# Mutating a minibinder against a DUF3221 protein

The target is a DUF3221 domain-containing protein from Bacillaceae.

Target sequence: MVDFNNIGQIKITNAYTKKEAAQKEKEREKQEEEKKKQSAKEIRFAELNKNPDKHSREFVKYQGEIVQIMENDDSTDNRLAVTKTSYGYDFNDIVYITYDETTPFVDEDKITVYGTIQGSYTYESTADYQTHYLILEAEVIE

Starting minibinder: RRRRRFHKTPREQFEELFDLIRRLFRGFRENGGKDVEEFERAARGIFRRHREQMSEDARRLLERLEELFFRLFRRLVSQ

Modelled complex:
Amino acid sequence: MVDFNNIGQIKITNAYTKKEAAQKEKEREKQEEEKKKQSAKEIRFAELNKNPDKHSREFVKYQGEIVQIMENDDSTDNRLAVTKTSYGYDFNDIVYITYDETTPFVDEDKITVYGTIQGSYTYESTADYQTHYLILEAEVIE
Amino acid sequence: RRRRRFHKTPREQFEELFDLIRRLFRGFRENGGKDVEEFERAARGIFRRHREQMSEDARRLLERLEELFFRLFRRLVSQ
């Protein structure tokens, strides 16, 4: 948009137009995120645990209570109890959450996570014992 | 790399167990002490998962703590 009556305003108009474009891009990104969150599947832990590979790459939503959350540099690992009970959450039903950002959350917080199921992961909890976790790669934690 | 992040010492295992049992029991009391069977099932699951991750000495200690916990719990809910 060029105003021939004021040459000095061409630079101001260009800066304003770049600011408007950045704002519209942020709004578009927010709308796309909300649309994706609405598409998320809700899969019971028992169903996921029965056949994790069946659900690999599915985009899902979980709500739960943080059992343990750990922050490393610019990333977060979180063990989340995802099965609601009459008295809170069942700490036997844990999904392991990876996230490439930090969060303000701490242990015991109740959160919602949207992300993609990656399957299962095995680690040694002691020198002679192995533990399996179901892994979710988070895109949104709120 | 990620295998190291999940590893816990025996002390850390007991600390987590105690914390989870405390949180579970608090929720049970706040819900009016209802659904006793559901609570017992969940608590025994927590004890079992931690027993499976411990050495024999630590496991024996945990078994004694579990026995004491449920003996006390049953007295509390019978009142």
């Amino acid at each position: 948009m060029v105003d021939f009556n004021n040459i000095g305003q061409i630079k101001i108009t260009n800066a304003y137009t770049k600011k408007e474009a950045a704002q519209k891009e942020k709004e578009r990104e927010k709308q796309e995120e909300e649309k994706k969150k609405q598409s998320a599947k809700e899969i019971r832990f028992a169903e996921l645990n029965k056949n994790p590979d069946k659900h690999s790459r599915e985009f899902v939503k979980y709500q739960g209570e943080i059992v343990q959350i750990m922050e490393n540099d610019d990333s977060t690992d979180n063990r989340l109890a995802v099965t609601k009970t009459s008295y809170g959450y069942d700490f036997n039903d844990i999904v392991y959450i990876t996230y490439d950002e930090t969060t303000p959350f701490v242990d015991e917080d109740k959160i919602t996570v949207y992300g993609t199921i990656q399957g299962s992961y095995t680690y040694e909890s002691t020198a002679d014992y192995q533990t399996h976790y179901l892994i979710l790669e988070a895109e949104v934690i709120e | 790399r990620r295998r190291r992040r999940f590893h816990k010492t025996p002390r850390e295992q007991f600390e987590e167990l105690f914390d989870l049992i405390r949180r579970l029991f608090r929720g049970f009391r706040e819900n009016g002490g209802k659904d006793v069977e559901e609570f017992e099932r969940a608590a025994r699951g927590i004890f079992r998962r931690h027993r499976e991750q411990m050495s024999e000495d630590a496991r024996r200690l945990l078994e004694r703590l579990e026995e004491l916990f449920f003996r006390l719990f049953r007295r509390l809910v019978s009142q």

All structures and effects of mutations here come from computer predictions, and none is measured.

## 1. Mutant A42E, E52A

Problem: In the starting binder, the first parent, Ala42 in helix 2 makes a backbone hydrogen bond to target Asn92, and loop residue Glu52 grazes target Tyr129. Claim: the A42E, E52A mutant is predicted to bind better than the parent. Agree or disagree?

Solution: Disagree; predicted binding is about equal, so the parent stays. Glu42 packs against target Thr85 and the Ala52 backbone bonds to target Ser125, but repulsion between Glu42 and target Asp90 may offset these gains.

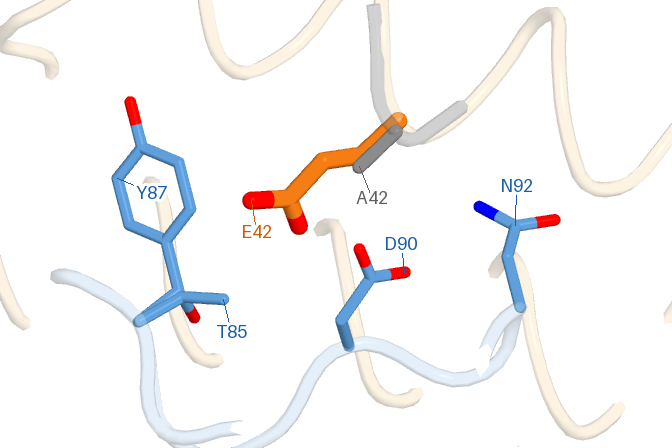
A42E near Thr85, Asp90 and Asn92, with the old side chain gray, the new one orange and these target residues blue. These views use one predicted model apiece and draw its polar contacts as dashes; the text goes by what most predictions agree on, which may be fewer bonds.

## 2. Mutant L20H, I46L

Problem: Binder Leu20 in helix 1 rests on target Val67 and Phe91. Binder Ile46 in helix 2 also meets Phe91, and its backbone bonds to target Asn92. Would you expect L20H with I46L to help engagement?

Solution: No, the pair is predicted to hinder it and is dropped. Both positions keep their partners, and Leu46 adds packing against target Asn92. Polar histidine probably suits the hydrophobic patch poorly, though neither mutation is tested alone.

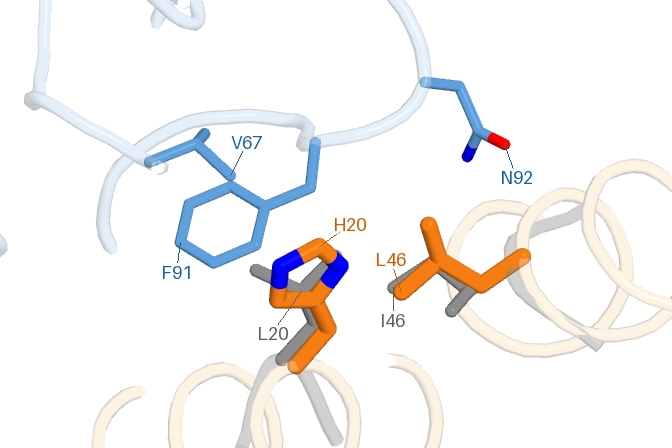
L20H and I46L with target Val67, Phe91 and Asn92.

## 3. Mutant A42Q, Q53D

Problem: Binder Ala42 has its backbone bond to target Asn92, while loop residue Gln53 only brushes the target around Ser125. How does predicted binding shift, if at all, with A42Q and Q53D?

Solution: It shifts upward in the prediction, making this the new parent. Gln42 keeps the backbone bond and packs against target Asp90, while Asp53 hydrogen-bonds to target Tyr123. Elsewhere the binder trades bonds to target Ser86 for contacts with Tyr87. Neutral glutamine plausibly sits well beside an acid, but either mutation could be responsible.

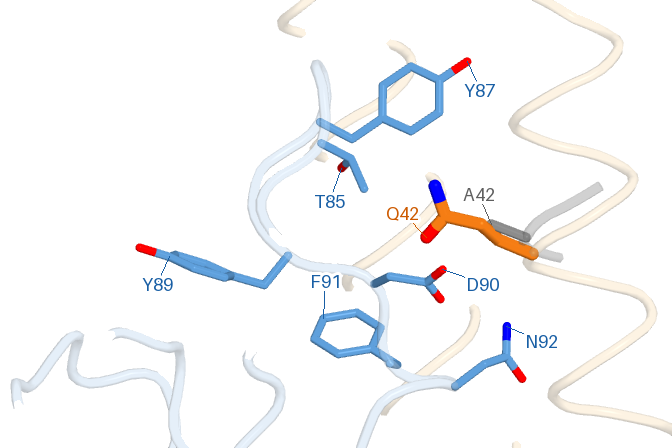
A42Q beside target Asp90, Phe91 and Asn92.

## 4. Mutant R3I, R23V

Problem: Binder Arg3, in the N-terminal loop, contacts target Tyr121. Binder Arg23 in helix 1 forms a salt bridge with target Glu65 and hydrogen-bonds to the target backbone at Ile66 and Val67. Predict the direction in which R3I with R23V shifts affinity.

Solution: Downward; predicted affinity drops sharply, and the parent stays. Ile3 gains packing, including on target Tyr96 and Ile135. Val23 still touches target Phe91 and Glu108 but cannot replace arginine's salt bridge or hydrogen bonds, which is the likeliest cause.

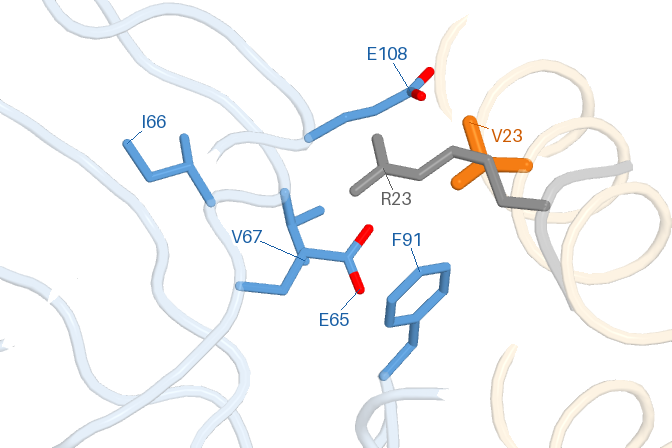
R23V with target Glu65, Ile66, Val67, Phe91 and Glu108.

## 5. Mutant E16L, N31A

Problem: In binder helix 1, Glu16 forms a salt bridge with target Arg79, and Asn31 lies against target Ser86 and Tyr87. Claim: E16L with N31A improves predicted binding. Agree or disagree?

Solution: Disagree; computed binding is about equal, and the parent is kept. Leu16 only skims the target, and Ala31 retains contact with target Tyr87. The salt bridge appears dispensable.

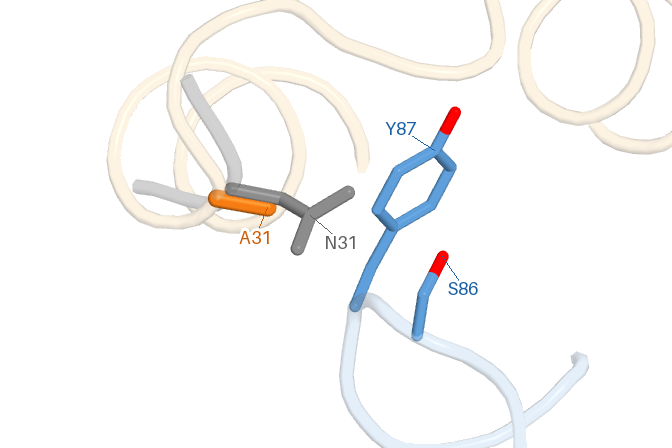
N31A next to target Ser86 and Tyr87.

## 6. Mutant E38W, G45S

Problem: In binder helix 2, Glu38 leans on target Tyr87 near the like-charged Asp90, and Gly45 hardly reaches target Asn92. Would you expect E38W with G45S to help engagement?

Solution: No, predicted engagement is far weaker, so neither is kept. Trp38 still meets target Tyr87 and Ser45 remains marginal, but binder Phe28 and Lys34 lose Tyr87, and binder Arg5 loses its salt bridge to target Asp77. Bulky tryptophan may crowd the tyrosine, or serine may fit poorly in glycine's place.

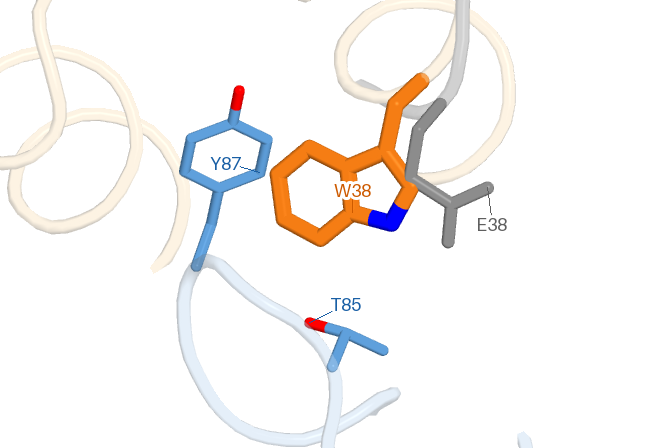
E38W with target Thr85 and Tyr87.

## 7. Mutant I46L, R49N

Problem: Binder Ile46 contacts target Phe91 and Asn92, and binder Arg49, a turn along helix 2, hydrogen-bonds to the Phe91 backbone. How does predicted binding shift, if at all, with I46L and R49N?

Solution: Predicted binding shifts upward, and this mutant becomes the parent. Leu46 adds packing against target Asn92 and Asn49 hydrogen-bonds to it, suggesting a closer fit around that residue. Because I46L also appears in mutant 2, the loss there more likely comes from L20H.

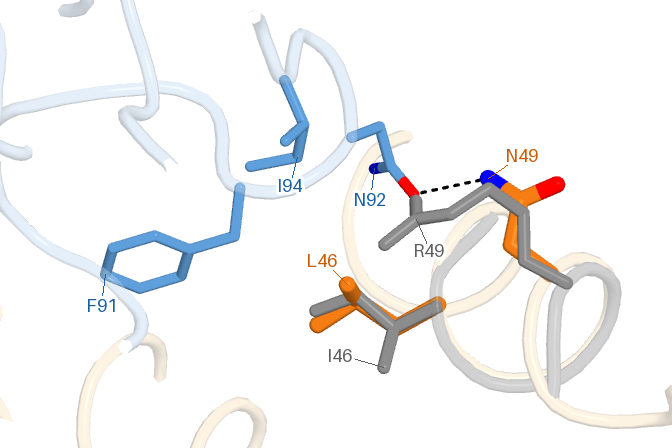
I46L and R49N near target Phe91, Asn92 and Ile94.

## 8. Mutant K8L, E16L

Problem: Binder loop residue Lys8 hydrogen-bonds to target Gln68 but sits near positively charged target Arg79, the salt-bridge partner of binder Glu16. Predict the direction in which K8L with E16L shifts affinity.

Solution: Upward; affinity is predicted to rise, and both mutations join the parent. Leu8 packs along target Arg79, Leu16 meets target Val67, and the backbone of binder Phe6 now bonds to Arg79. E16L brings no gain in mutant 5, so relieving the repulsion at position 8 may be the difference, or the leucines may work together.

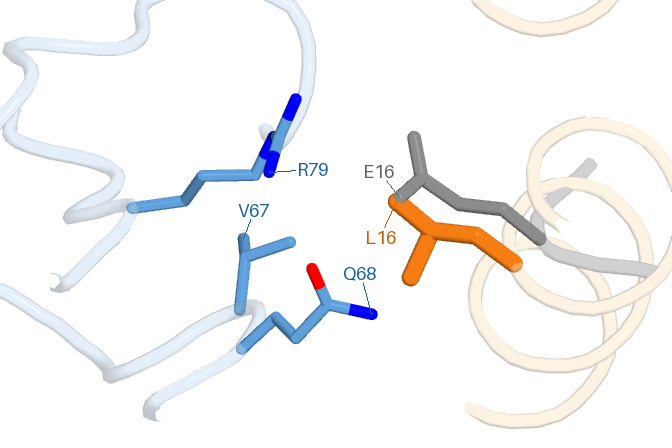
E16L with target Val67, Gln68 and Arg79.

## 9. Mutant F6I, R59H

Problem: Binder loop residue Phe6 nestles among target Asp77, Tyr96, Thr98, Tyr133 and Ile135. Binder Arg59 in helix 3 grazes target Ala127. Claim: F6I with R59H gives a better predicted binder. Agree or disagree?

Solution: Disagree; the prediction is about equal, and the parent stays. Ile6 keeps much of the packing and the backbone bond to target Arg79, while His59 remains peripheral. An aromatic ring seems unnecessary at position 6.

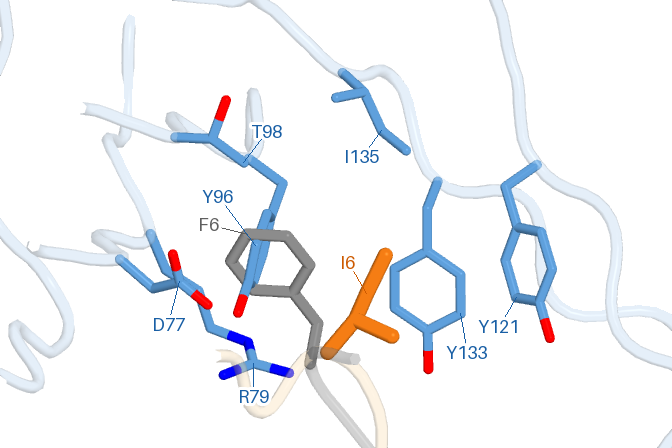
F6I among target Arg79, Tyr96, Tyr121, Tyr133 and Ile135.

## 10. Mutant L24M, E52N

Problem: Binder Leu24 in helix 1 touches target Tyr87 and Phe91. Binder Glu52 now rests on target Tyr123 and hydrogen-bonds to Tyr133. Would you expect L24M with E52N to help engagement?

Solution: No, modelled engagement seems unaffected, and neither is kept. Met24, also hydrophobic, preserves leucine's contacts. Asn52 stays on target Tyr123 and bonds to Thr131 instead, apparently an even exchange.

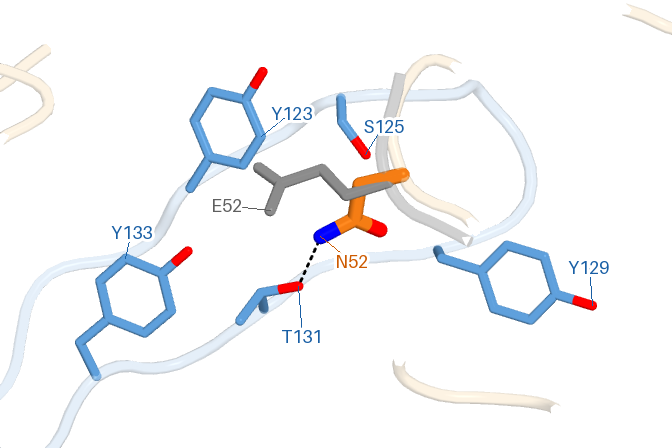
E52N near target Tyr123, Ser125, Thr131 and Tyr133.

## 11. Mutant R41Y, Q42L

Problem: In binder helix 2, Arg41 forms a salt bridge with target Asp90, and Gln42 packs against that same acid. How does predicted binding shift, if at all, with R41Y and Q42L?

Solution: It shows no real shift in the prediction, so the parent stands. Tyr41 makes no lasting contact, while Leu42 spreads across target Thr85, Tyr87 and Asp90. Extra packing may compensate for the salt bridge, or the bridge may matter little.

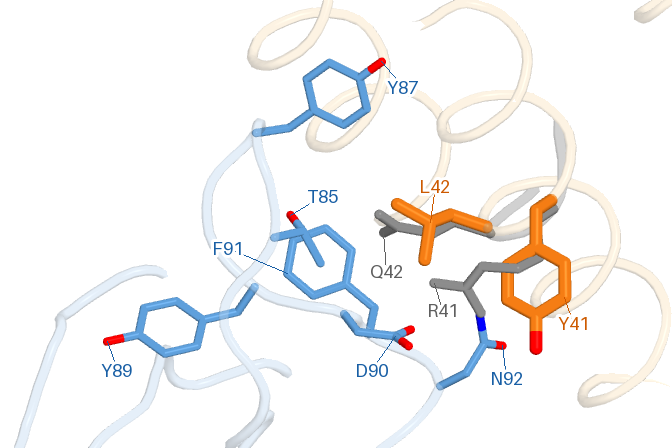
R41Y and Q42L with target Thr85, Tyr87, Asp90 and Asn92.

## 12. Mutant R4K, E38S

Problem: Binder loop residue Arg4 brushes target Tyr123, and binder Glu38 lies on target Tyr87 near Asp90. Predict the direction in which R4K with E38S shifts affinity.

Solution: Neither direction; predicted affinity is about unchanged, and the parent remains. Lys4 and Ser38 both make only faint contact. Glutamate thus seems inessential at position 38, perhaps because its packing comes with repulsion from target Asp90.

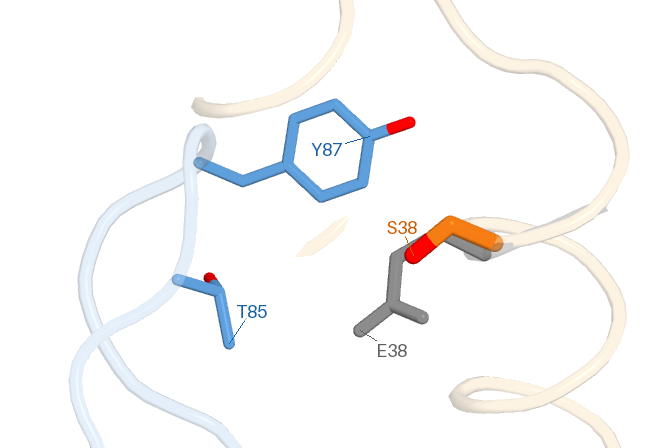
E38S beside target Thr85 and Tyr87.

## 13. Mutant G27L, K34I

Problem: Binder Gly27 in helix 1 just reaches target Tyr87, to which binder loop residue Lys34 makes a backbone hydrogen bond. Claim: G27L with K34I improves predicted binding. Agree or disagree?

Solution: Disagree; it is predicted to bind far worse and is discarded. Ile34 packs against target Tyr87 without the bond, and Leu27 adds little contact. The whole binder shifts, and its Phe6 loses contacts with target Arg79, Tyr96 and Thr98. Added bulk near Tyr87 may force the move, but the two mutations cannot be separated.

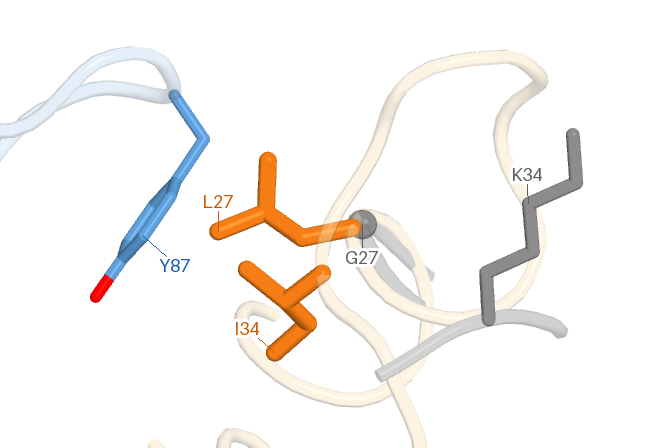
G27L and K34I at target Tyr87, with the old binder overlaid on the new pose.

## 14. Mutant L8F, E38D

Problem: Binder Leu8 lies along target Arg79, and binder Glu38 against target Tyr87. Would you expect L8F with E38D to help engagement?

Solution: No, the pair is expected to hinder it, and the parent stays. Phe8 touches target Gln68 as well as Arg79, while the shorter Asp38 nearly loses target Tyr87. Serine gives up the same packing harmlessly in mutant 12, so the contacts alone do not explain this decline.

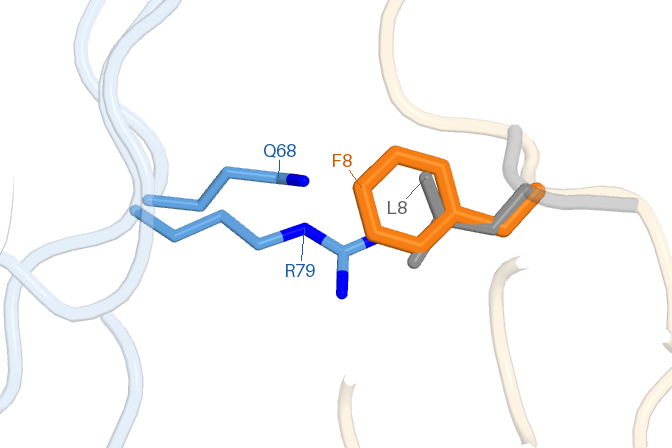
L8F with target Gln68 and Arg79.

## 15. Mutant D35Y, E52T

Problem: Binder loop residue Asp35 hydrogen-bonds to target Ser86 and, through its backbone, to Tyr87. Binder Glu52 contacts target Tyr123 and Tyr133. How does predicted binding shift, if at all, with D35Y and E52T?

Solution: Computed binding hardly shifts, so neither is adopted. Tyr35 keeps the backbone bond, binder Glu38 takes over bonding to target Ser86, and Thr52 bonds to target Thr131. These polar contacts seem readily exchanged.

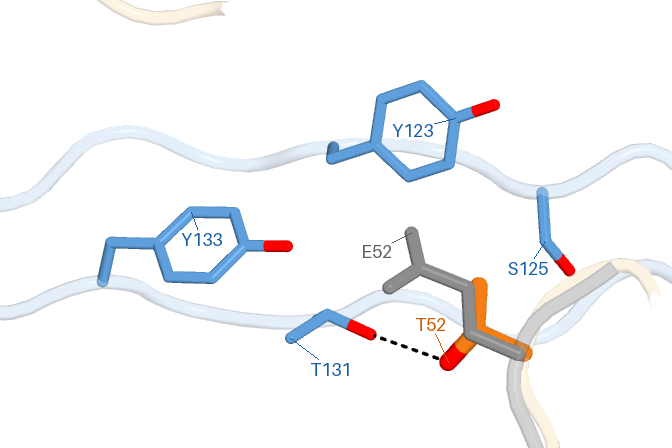
E52T near target Tyr123, Thr131 and Tyr133.

## 16. Mutant F6V, R26H

Problem: Binder Phe6 covers the patch around target Tyr96 and Tyr133, and binder Arg26 in helix 1 forms a salt bridge with target Glu108. Predict the direction in which F6V with R26H shifts affinity.

Solution: Neither direction; expected affinity is about the same, and the parent is retained. Val6 keeps both tyrosines and the backbone bond to target Arg79, which may be enough. His26 has no steady partner, suggesting that the bridge contributes little.

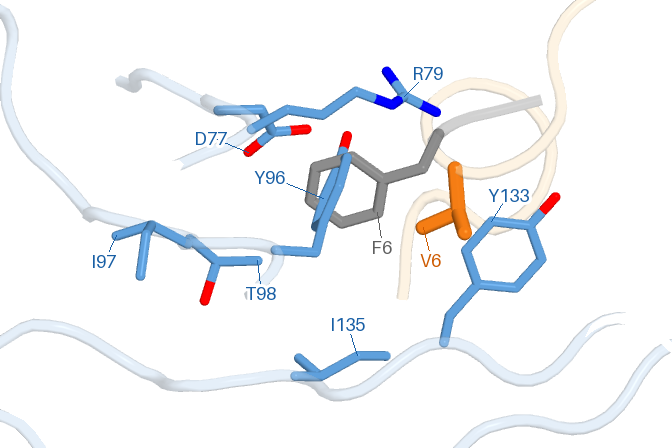
F6V with target Arg79, Tyr96 and Tyr133.

## 17. Mutant R4L, R22H

Problem: Binder Arg4 skims target Tyr123, and binder Arg22 in helix 1 also pairs with target Glu108. Claim: R4L with R22H is predicted to bind better than the parent. Agree or disagree?

Solution: Disagree; predicted binding is about equal, and the parent stays. Leu4 only grazes target Tyr121, and His22 loses the salt bridge. Binder Arg26 still pairs with target Glu108, so one bridge there may suffice.

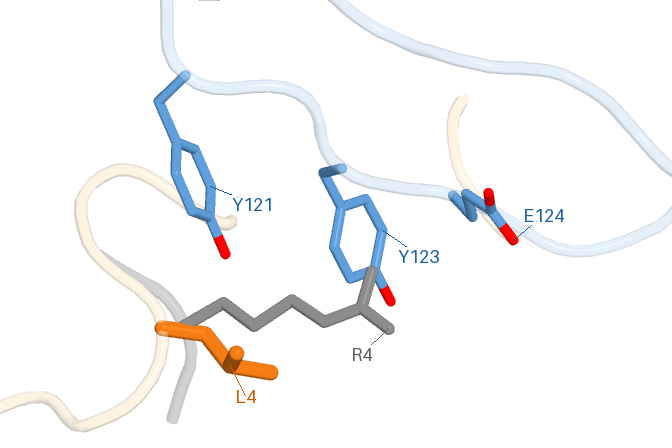
R4L near target Tyr121, Tyr123 and Glu124.

## 18. Mutant L16H, N31S

Problem: Binder Leu16 sits on target Val67, and binder Asn31 on target Tyr87. Would you expect L16H with N31S to help engagement?

Solution: No, it is predicted to hinder engagement severely and is rejected. Ser31 keeps its contact, but His16 moves to target Gln68. Target Arg79 loses its packing with binder Leu8 and its bond to the Phe6 backbone. Since position 31 tolerates alanine in mutant 5, histidine disrupting this cluster is the likelier cause.

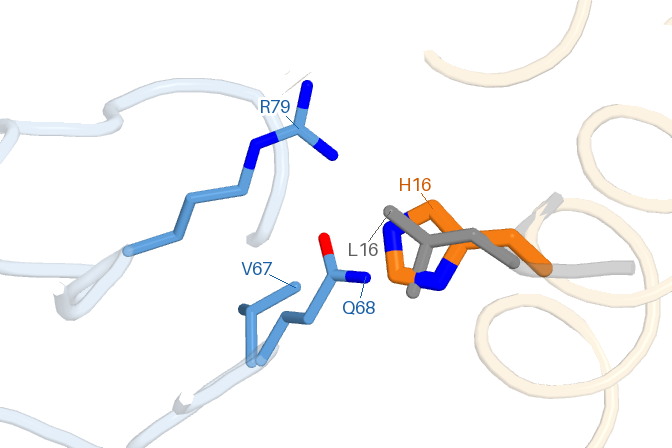
L16H with target Val67, Gln68 and Arg79.

## What this target wants from a binder

The best design is mutant 8, which carries K8L, E16L, A42Q, I46L, R49N and Q53D. It is predicted to bind far better than the start, with a confidently modelled interface.

Final sequence: RRRRRFHLTPREQFELLFDLIRRLFRGFRENGGKDVEEFERQARGLFRNHREDMSEDARRLLERLEELFFRLFRRLVSQ

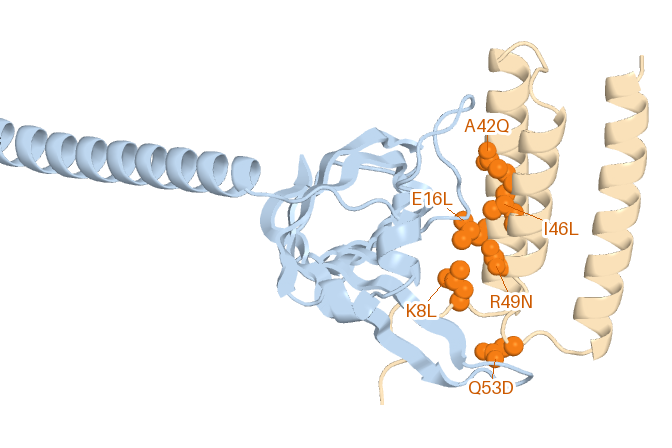
The final complex, with the target pale blue, the binder pale orange and side chains that differ from the start as orange spheres.

Because the mutations come in pairs, preferences at single positions are inferences. The predictions favor aliphatic side chains over target Val67 and Phe91, supplied by binder Leu16, Leu20, Leu24 and Leu46. Beside them, they favor arginine at binder position 23, reaching target Glu65 and the adjacent backbone.

In the binder's N-terminal loop, they favor leucine at position 8 against target Arg79, and a hydrophobic residue at position 6, where phenylalanine, isoleucine and valine all serve. Near target Asp90 and Asn92, neutral binder residues such as Gln42 and Asn49 fare well, and binder Asp53 offers hydrogen bonds to target Thr126. The salt bridges from binder positions 22, 26 and 41 each appear expendable.

The predictions argue against losing binder Arg23, placing histidine at binder positions 16 or 20, combining L8F with E38D, and adding bulk around target Tyr87 through E38W with G45S or G27L with K34I.